The target is the bacillithiol system redox-active protein YtxJ from Hydrogenedentes bacterium.

Target sequence: MKALTSLPELDDCLIASAEKPVLIFKHSTACPISSQAYHEVAKYIQNASESDPKVYLVKVIEARPVSNQIADELALQHKSPQLILVKDRSVLWSSSHYGINEQAIREAVTGRRHSQS

Starting minibinder sequence: MSLAERLTEKAFKKYEKKNPKRFKGKQPENTEKYVKWIEKQGLDLDDPDDADEIKDAFESMLENPFDFDELDQ

All structures and binding outcomes here are computed by a model, and none is measured.

## Mutant 1

The incumbent, or best design so far, is the starting binder, whose M61 in helix 3 rests against target P32. What does M61F do to predicted affinity?

It reduces it sharply, and the model cannot place the mutant reliably. A rigid phenyl ring probably does not fit where flexible methionine bends around the proline.

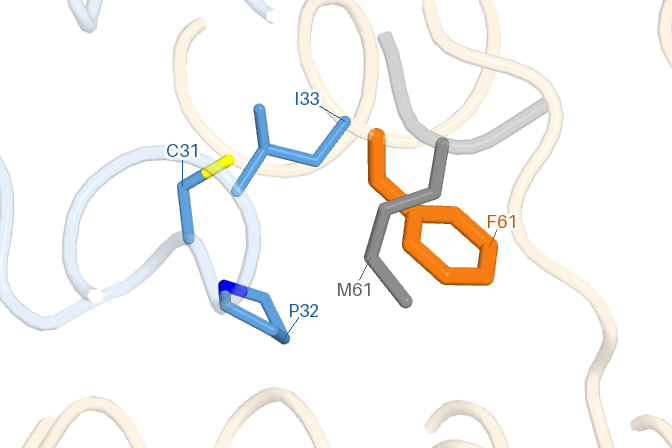
M61F is laid onto the earlier pose near target C31, P32 and I33, with the old side chain gray, the new one orange and target residues blue. Each close-up shows one of several predicted models, with close polar atoms joined by dashes; the text counts only contacts that most of the models share.

## Mutant 2

Binder E53, in helix 3, lies against target V60 and I61 and hydrogen-bonds to target H78. Is E53K likely to harm binding?

Yes, severely, and no dependable pose emerges. Lysine reverses the charge and cannot accept a hydrogen bond, which suggests this site needs the carboxylate.

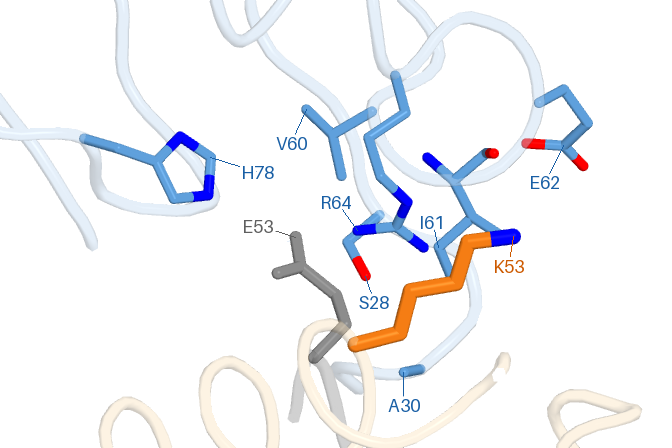
E53K is overlaid on the earlier pose near target V60, I61, R64 and H78.

## Mutant 3

E53S shortens that glutamate, while A57L enlarges a helix 3 alanine touching target A30 and C31. Which way does predicted binding move?

Steeply downward, with the binder's placement uncertain. Serine may be too short to reach target H78, and leucine may crowd the target loop. Either could be responsible.

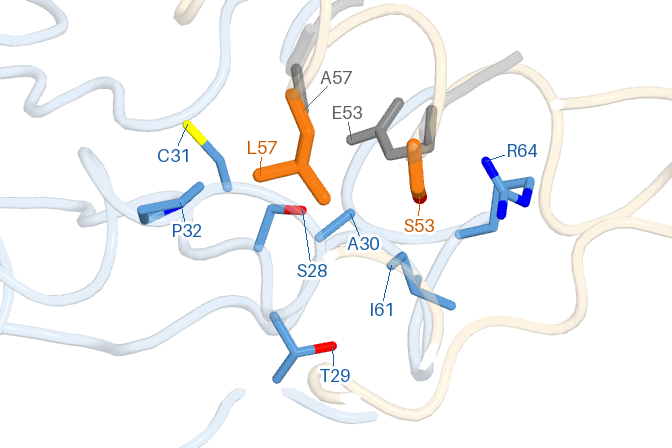
E53S and A57L are overlaid on the earlier pose near target A30, C31 and I61.

## Mutant 4

Binder D49, in helix 3, touches target R64 and hydrogen-bonds to it through the backbone. Is D49S with E53P, which again replaces the partner of target H78, predicted to improve on the incumbent?

No, it is a long step backward, without a trustworthy pose. Two negative charges disappear near the arginine, and proline probably distorts the helix as well.

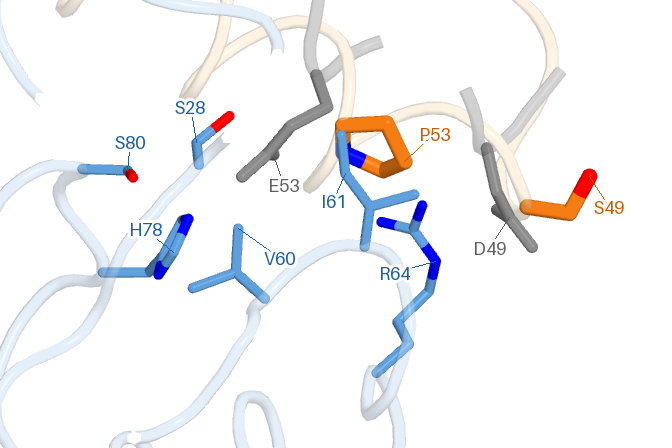
D49S and E53P are overlaid on the earlier pose near target I61, R64 and H78.

## Mutant 5

E53V and A57I put branched hydrophobic residues at the positions facing target H78 and target A30 and C31. Is this a stronger predicted binder?

No, it is much weaker and cannot be docked with confidence. Valine offers no side-chain hydrogen bond, and isoleucine may be too bulky. Every mutant lacking E53 has fared badly, though only E53K tests that position alone.

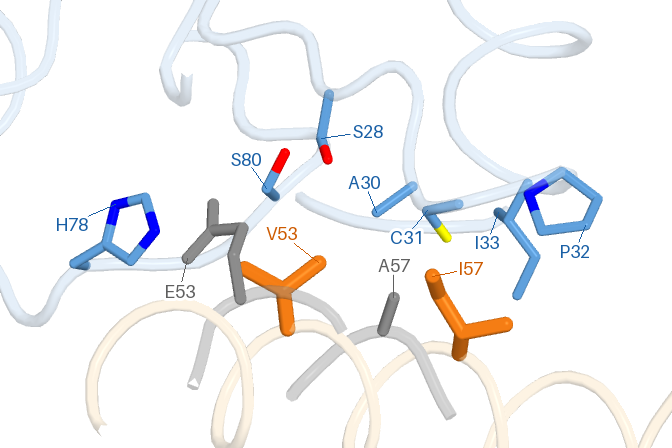
E53V and A57I are overlaid on the earlier pose near target A30, C31 and H78.

## Mutant 6

Binder T8 in helix 1 and K40 in helix 2 make no lasting contact with the target. What do T8L and K40R do to predicted affinity?

They raise it, and this mutant becomes the incumbent. Neither new residue engages the target, but binder S60 gains a hydrogen bond to target H97. Leucine favors helices more than threonine and may steady the fold, although the contacts cannot credit either substitution.

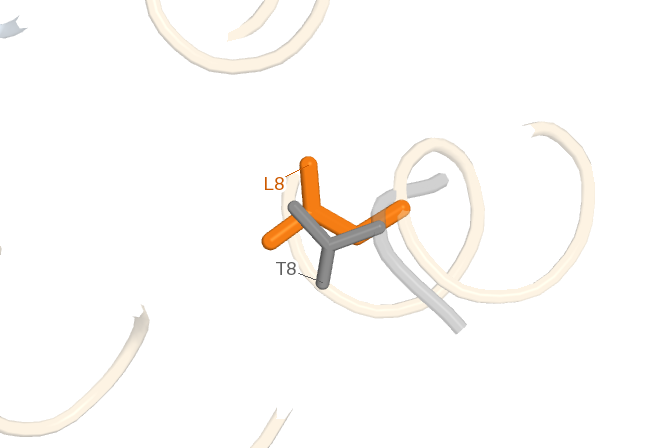
T8L is shown with no target residue close enough to draw.

## Mutant 7

In the incumbent, D50 of helix 3 only grazes target I61, having paired with target R64 at the start. Binder loop residue F66 covers target P32 and I33. Are D50T and F66M likely to harm binding?

Yes, badly, and the model finds no convincing pose. Losing an aromatic face against the proline, or an acid near the arginine, could explain it.

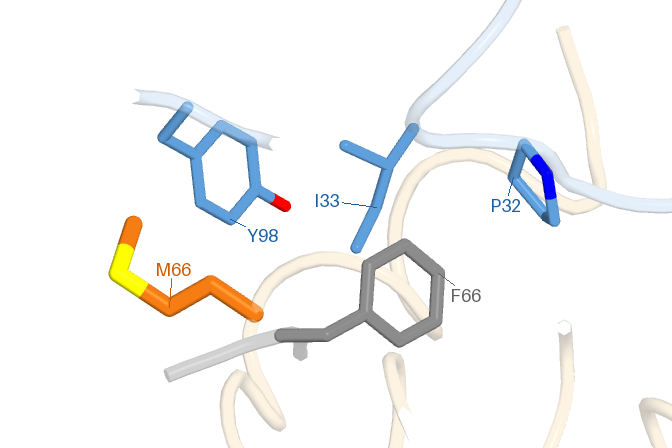
F66M is overlaid on the earlier pose near target P32, I33 and Y98.

## Mutant 8

This mutant combines M1Q, A11V, D52T and D56M. Binder M1, A11 and D52 have no regular target contact, while D56 in helix 3 brushes target H78. Which way does predicted binding move?

Upward, and all four substitutions carry forward. M56 now lies against target H78, the other three stay off the interface, and the hydrogen bond from binder S60 to target H97 disappears. Methionine plausibly covers the histidine ring better than short aspartate, but its contribution is not isolated.

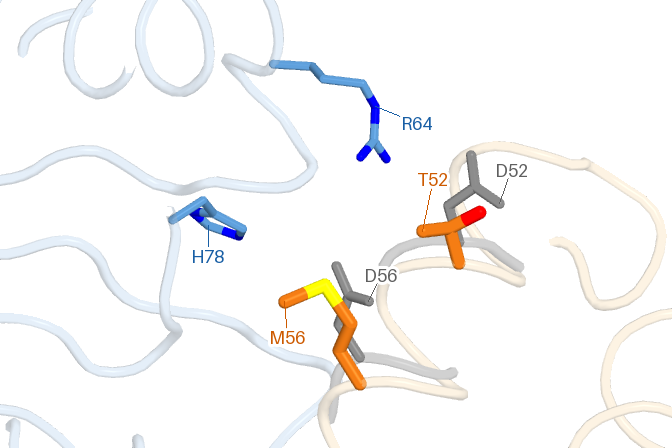
D56M and D52T are shown with target R64 and H78.

## Mutant 9

Binder I54, in helix 3, just reaches target A30, and F66 still covers target P32 and I33. Is I54K with F66T predicted to improve on the incumbent?

No, it falls far behind, with no reliable placement. Threonine would leave much of that nonpolar patch uncovered, while lysine at 54 may disturb the binder's own packing.

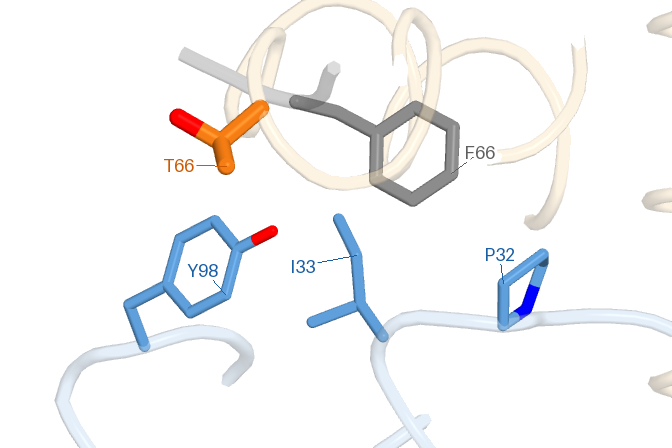
F66T is overlaid on the earlier pose near target P32, I33 and Y98.

## Mutant 10

Binder S60, in helix 3, sits against target H97. Does S60A make a stronger predicted binder?

Yes, and it becomes the incumbent. Alanine keeps the contact with H97. The serine had already lost its hydrogen bond there, so removing the hydroxyl probably spares the cost of burying a polar group, while also favoring the helix.

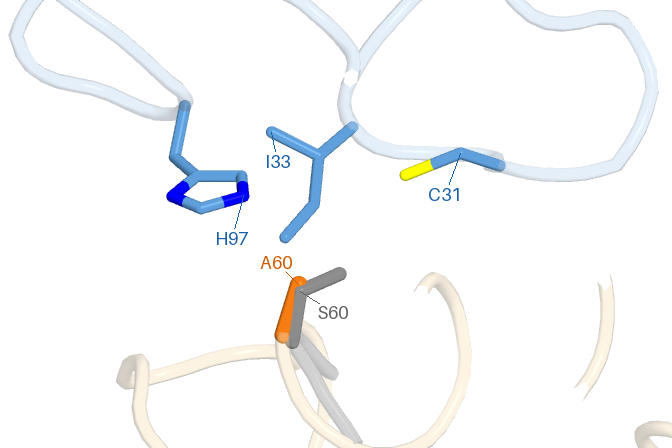
S60A is shown with target C31, I33 and H97.

## Mutant 11

Two binder loop leucines meet the target: L43 at A30 and I61, and L71 at P32. What do L43W and L71W do to predicted affinity?

They reduce it greatly, leaving the pose unresolved. One or both indole rings are probably too large for spaces that leucine fills.

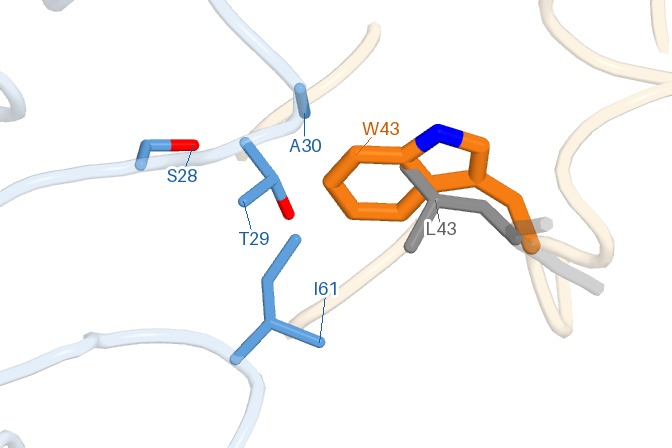
L43W is overlaid on the earlier pose near target T29, A30 and I61.

## Mutant 12

Binder I38, in helix 2, touches target A30, and binder loop residue N64 meets target H97 and Y98. Are I38L and N64Y likely to harm binding?

No, they are predicted to help, and both carry forward. L38 and Y64 keep the same partners. Binder E53 gains a hydrogen bond to target S80, while binder A57 and P65 lose touch with target A30 and Y98, respectively. Tyrosine's broad ring may suit its two aromatic neighbors, though L38 could also contribute.

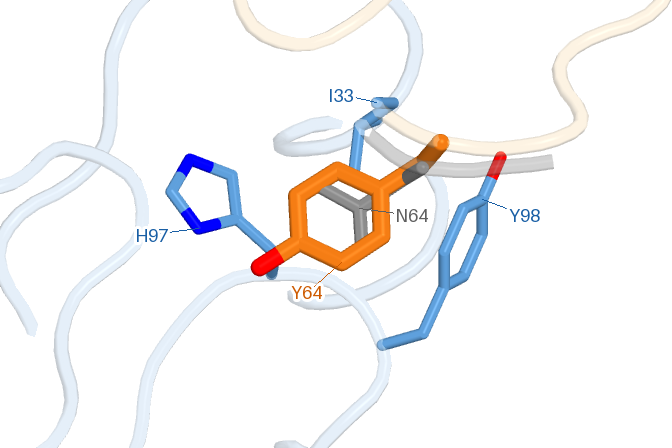
N64Y is shown with target I33, H97 and Y98.

## Mutant 13

Binder K55 belongs to helix 3 but has no persistent target contact. Which way does K55A move predicted binding?

Downward, so the lysine stays. Alanine makes no contact either, and the interface does not explain the loss. Lysine might help stabilize this acid-rich helix.

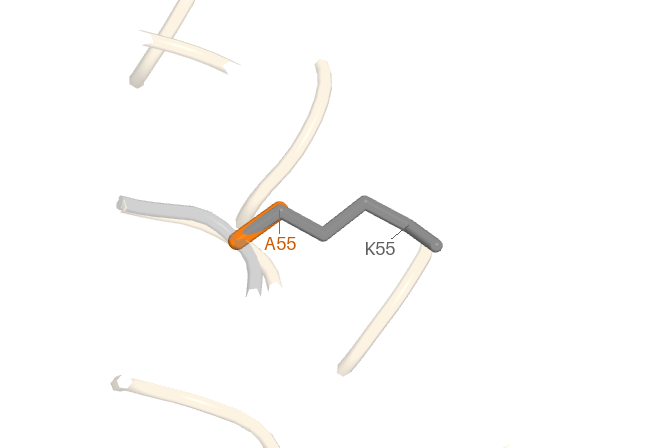
K55A is shown with no target residue within drawing range.

## Mutant 14

In binder helix 2, P28 is off the interface, while W37 lies across target A30, C31 and P32. Is P28K with W37F predicted to improve on the incumbent?

Yes, and it takes over. K28 stays away from the target, and F37 retains A30 and P32. Binder Q41 gains a hydrogen bond to the target T29 backbone, binder A57 regains target A30, and binder Y64 reaches target I33. The smaller ring may let the helices settle closer, or replacing proline may help the fold.

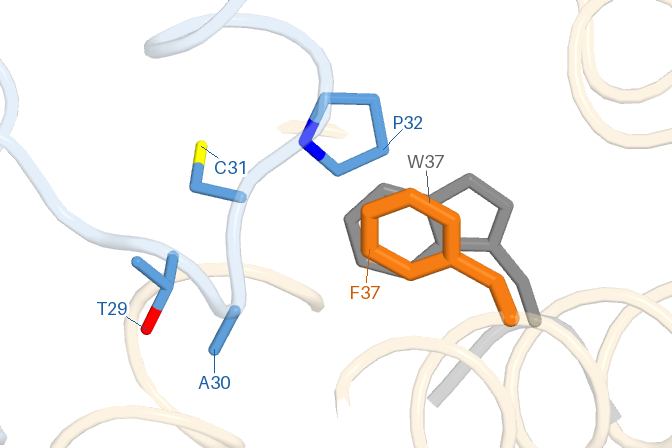
W37F is shown with target T29, A30, C31 and P32.

## Mutant 15

Binder L43 touches target A30 and I61, D50 forms a salt bridge with target R64, I54 skims target A30, and M56 meets target H78. Do L43W, D50R, I54Y and M56A together make a stronger predicted binder?

No, a far weaker one, in a different pose. W43 now contacts target I33, S34, P81, H97 and Y98 and hydrogen-bonds to the target S80 backbone. R50 rests on target Y98, Y54 grazes it, and A56 loses contact. Added bulk and repulsion from target R64 probably disfavor the original arrangement, and the new contacts do not compensate.

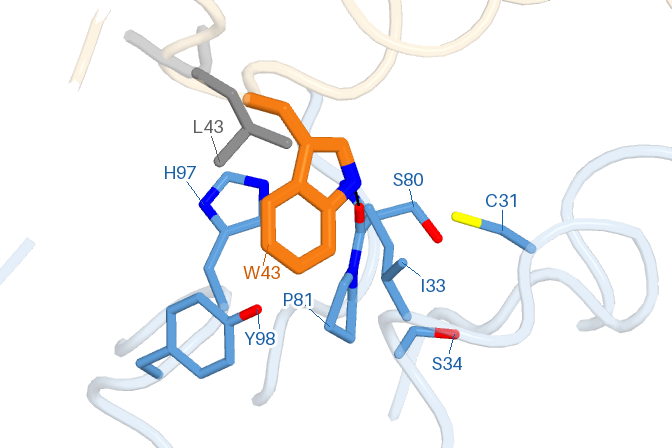
L43W is shown near target I33, S80, H97 and Y98, with the old binder laid onto the new pose.

## Mutant 16

Binder F37 covers target A30 and P32, while binder loop residue E70 has no stable target contact. What do F37Y and E70L do to predicted affinity?

They leave it about the same, so the incumbent stays. Y37 keeps P32 but loses A30, and L70 remains off the interface. An aromatic ring at 37 appears to do the job with or without a hydroxyl.

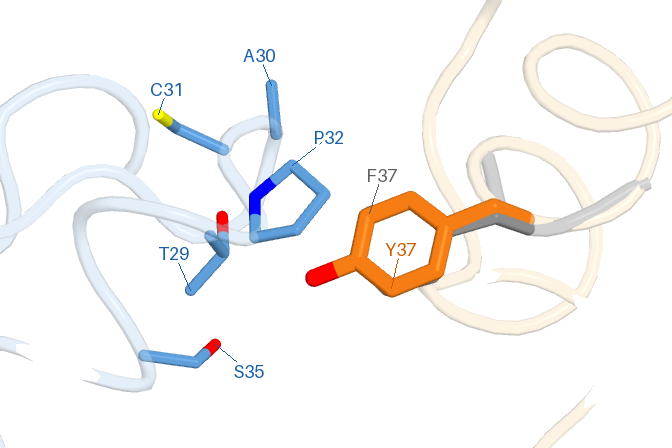
F37Y is shown with target A30, C31 and P32.

## Mutant 17

In binder helix 3, A57 sits against target A30 and C31, and A60 now only lightly touches target I33 and H97. Are A57L and A60L likely to harm binding?

Yes, greatly. L57 adds target S28 to its partners, and L60 presses on target I33 and H97. However, binder F37 loses target P32, binder L43 loses target A30, and the hydrogen bond from binder Q41 breaks. The leucines probably act as wedges, holding the rest of the binder away.

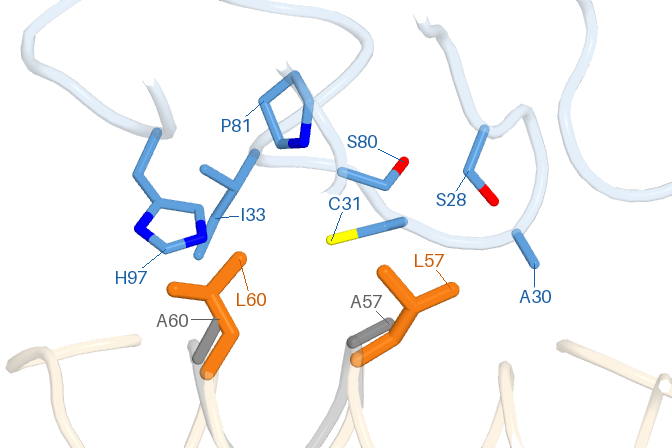
A57L and A60L are shown with target S28, A30, C31, I33 and H97.

## Mutant 18

F37N replaces the binder ring covering target A30 and P32 with a small amide. Which way does predicted binding move?

Downward. N37 holds no contact, and binder A57 and L71 slip off target A30 and P32, respectively. This lone substitution suggests that the ring both covers the patch and helps seat its neighbors.

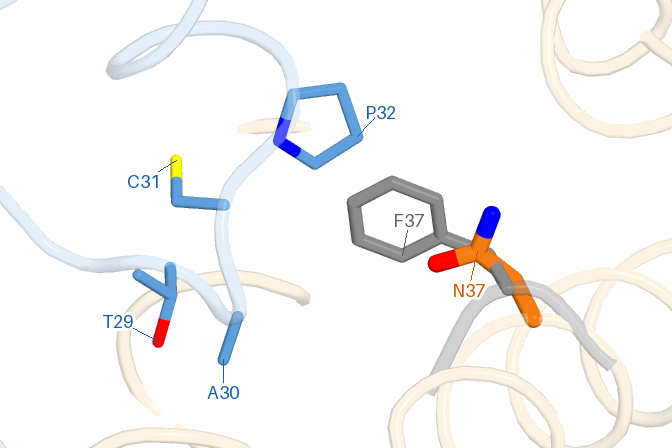
F37N is shown with target A30, C31 and P32.

## Mutant 19

Binder F37, L43 and F66 surround target A30 and P32, with L43 also touching target I61, and binder D50 pairs with target R64. Is the combination F37R, L43T, D50S and F66W predicted to improve on the incumbent?

No, it is a large step backward. R37 and T43 lose the target, S50 keeps only a hydrogen bond to R64, and W66 stays on P32. Binder P65 gains a backbone hydrogen bond to target Y98, but binder D49 and E53 lose their bonds to target R64 and S80, and binder A57 leaves target A30. Lost nonpolar cover and a lost salt bridge probably both matter.

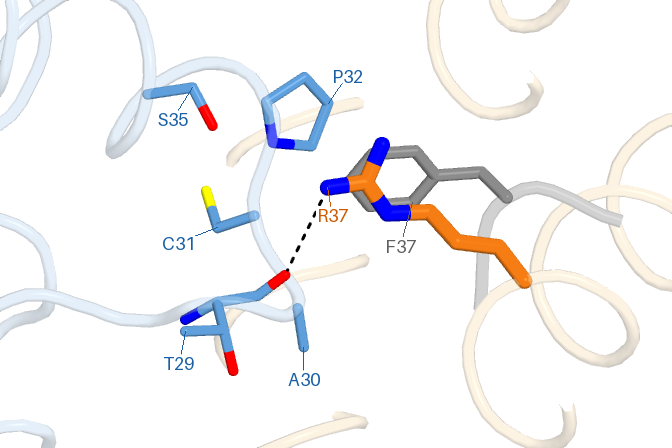
F37R is shown with target A30, C31, P32 and S35.

## What this target wants

The best design is mutant 14, predicted to bind far better than the start, with a confidently modelled interface. It carries M1Q, T8L, A11V, P28K, W37F, I38L, K40R, D52T, D56M, S60A and N64Y.

Final sequence: QSLAERLLEKVFKKYEKKNPKRFKGKQKENTEKYVKFLERQGLDLDDPDDATEIKMAFEAMLEYPFDFDELDQ

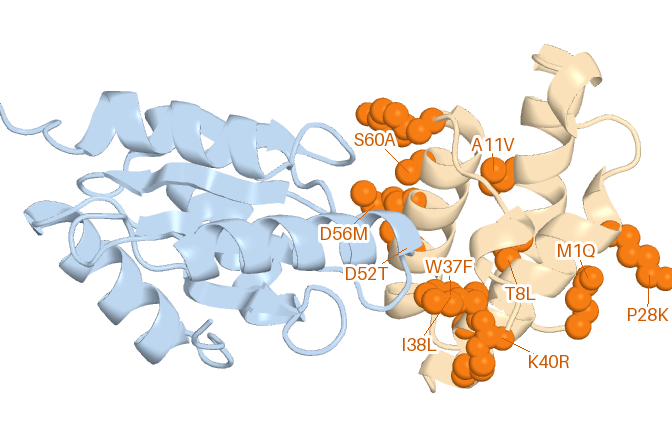
The final complex shows the target in pale blue and the binder in pale orange, with side chains that differ from the start as orange spheres.

The predictions favor close nonpolar cover over target A30, C31 and P32. That means an aromatic ring at binder position 37, leucines at 38, 43 and 71, flexible methionine at 61 and phenylalanine at 66. Binder Y34 and Q41 add hydrogen bonds to the target backbone at A30 and T29.

They also favor acids on helix 3: E53 to bond with target H78 and S80, and D49 and D50 beside target R64. Methionine at binder position 56 suits target H78, and tyrosine at 64 suits target I33, H97 and Y98. Small alanines at 57 and 60 appear to let the helix sit close.

The predictions disfavor positive charge at binder positions 50 and 53, small polar or charged residues at 37, extra bulk at 43, 57, 60, 61 and 71, and removing K55 despite its lack of target contact. Many of these preferences rest on combined substitutions, so the firmest are those tested alone: F37, E53, K55, A60 and M61.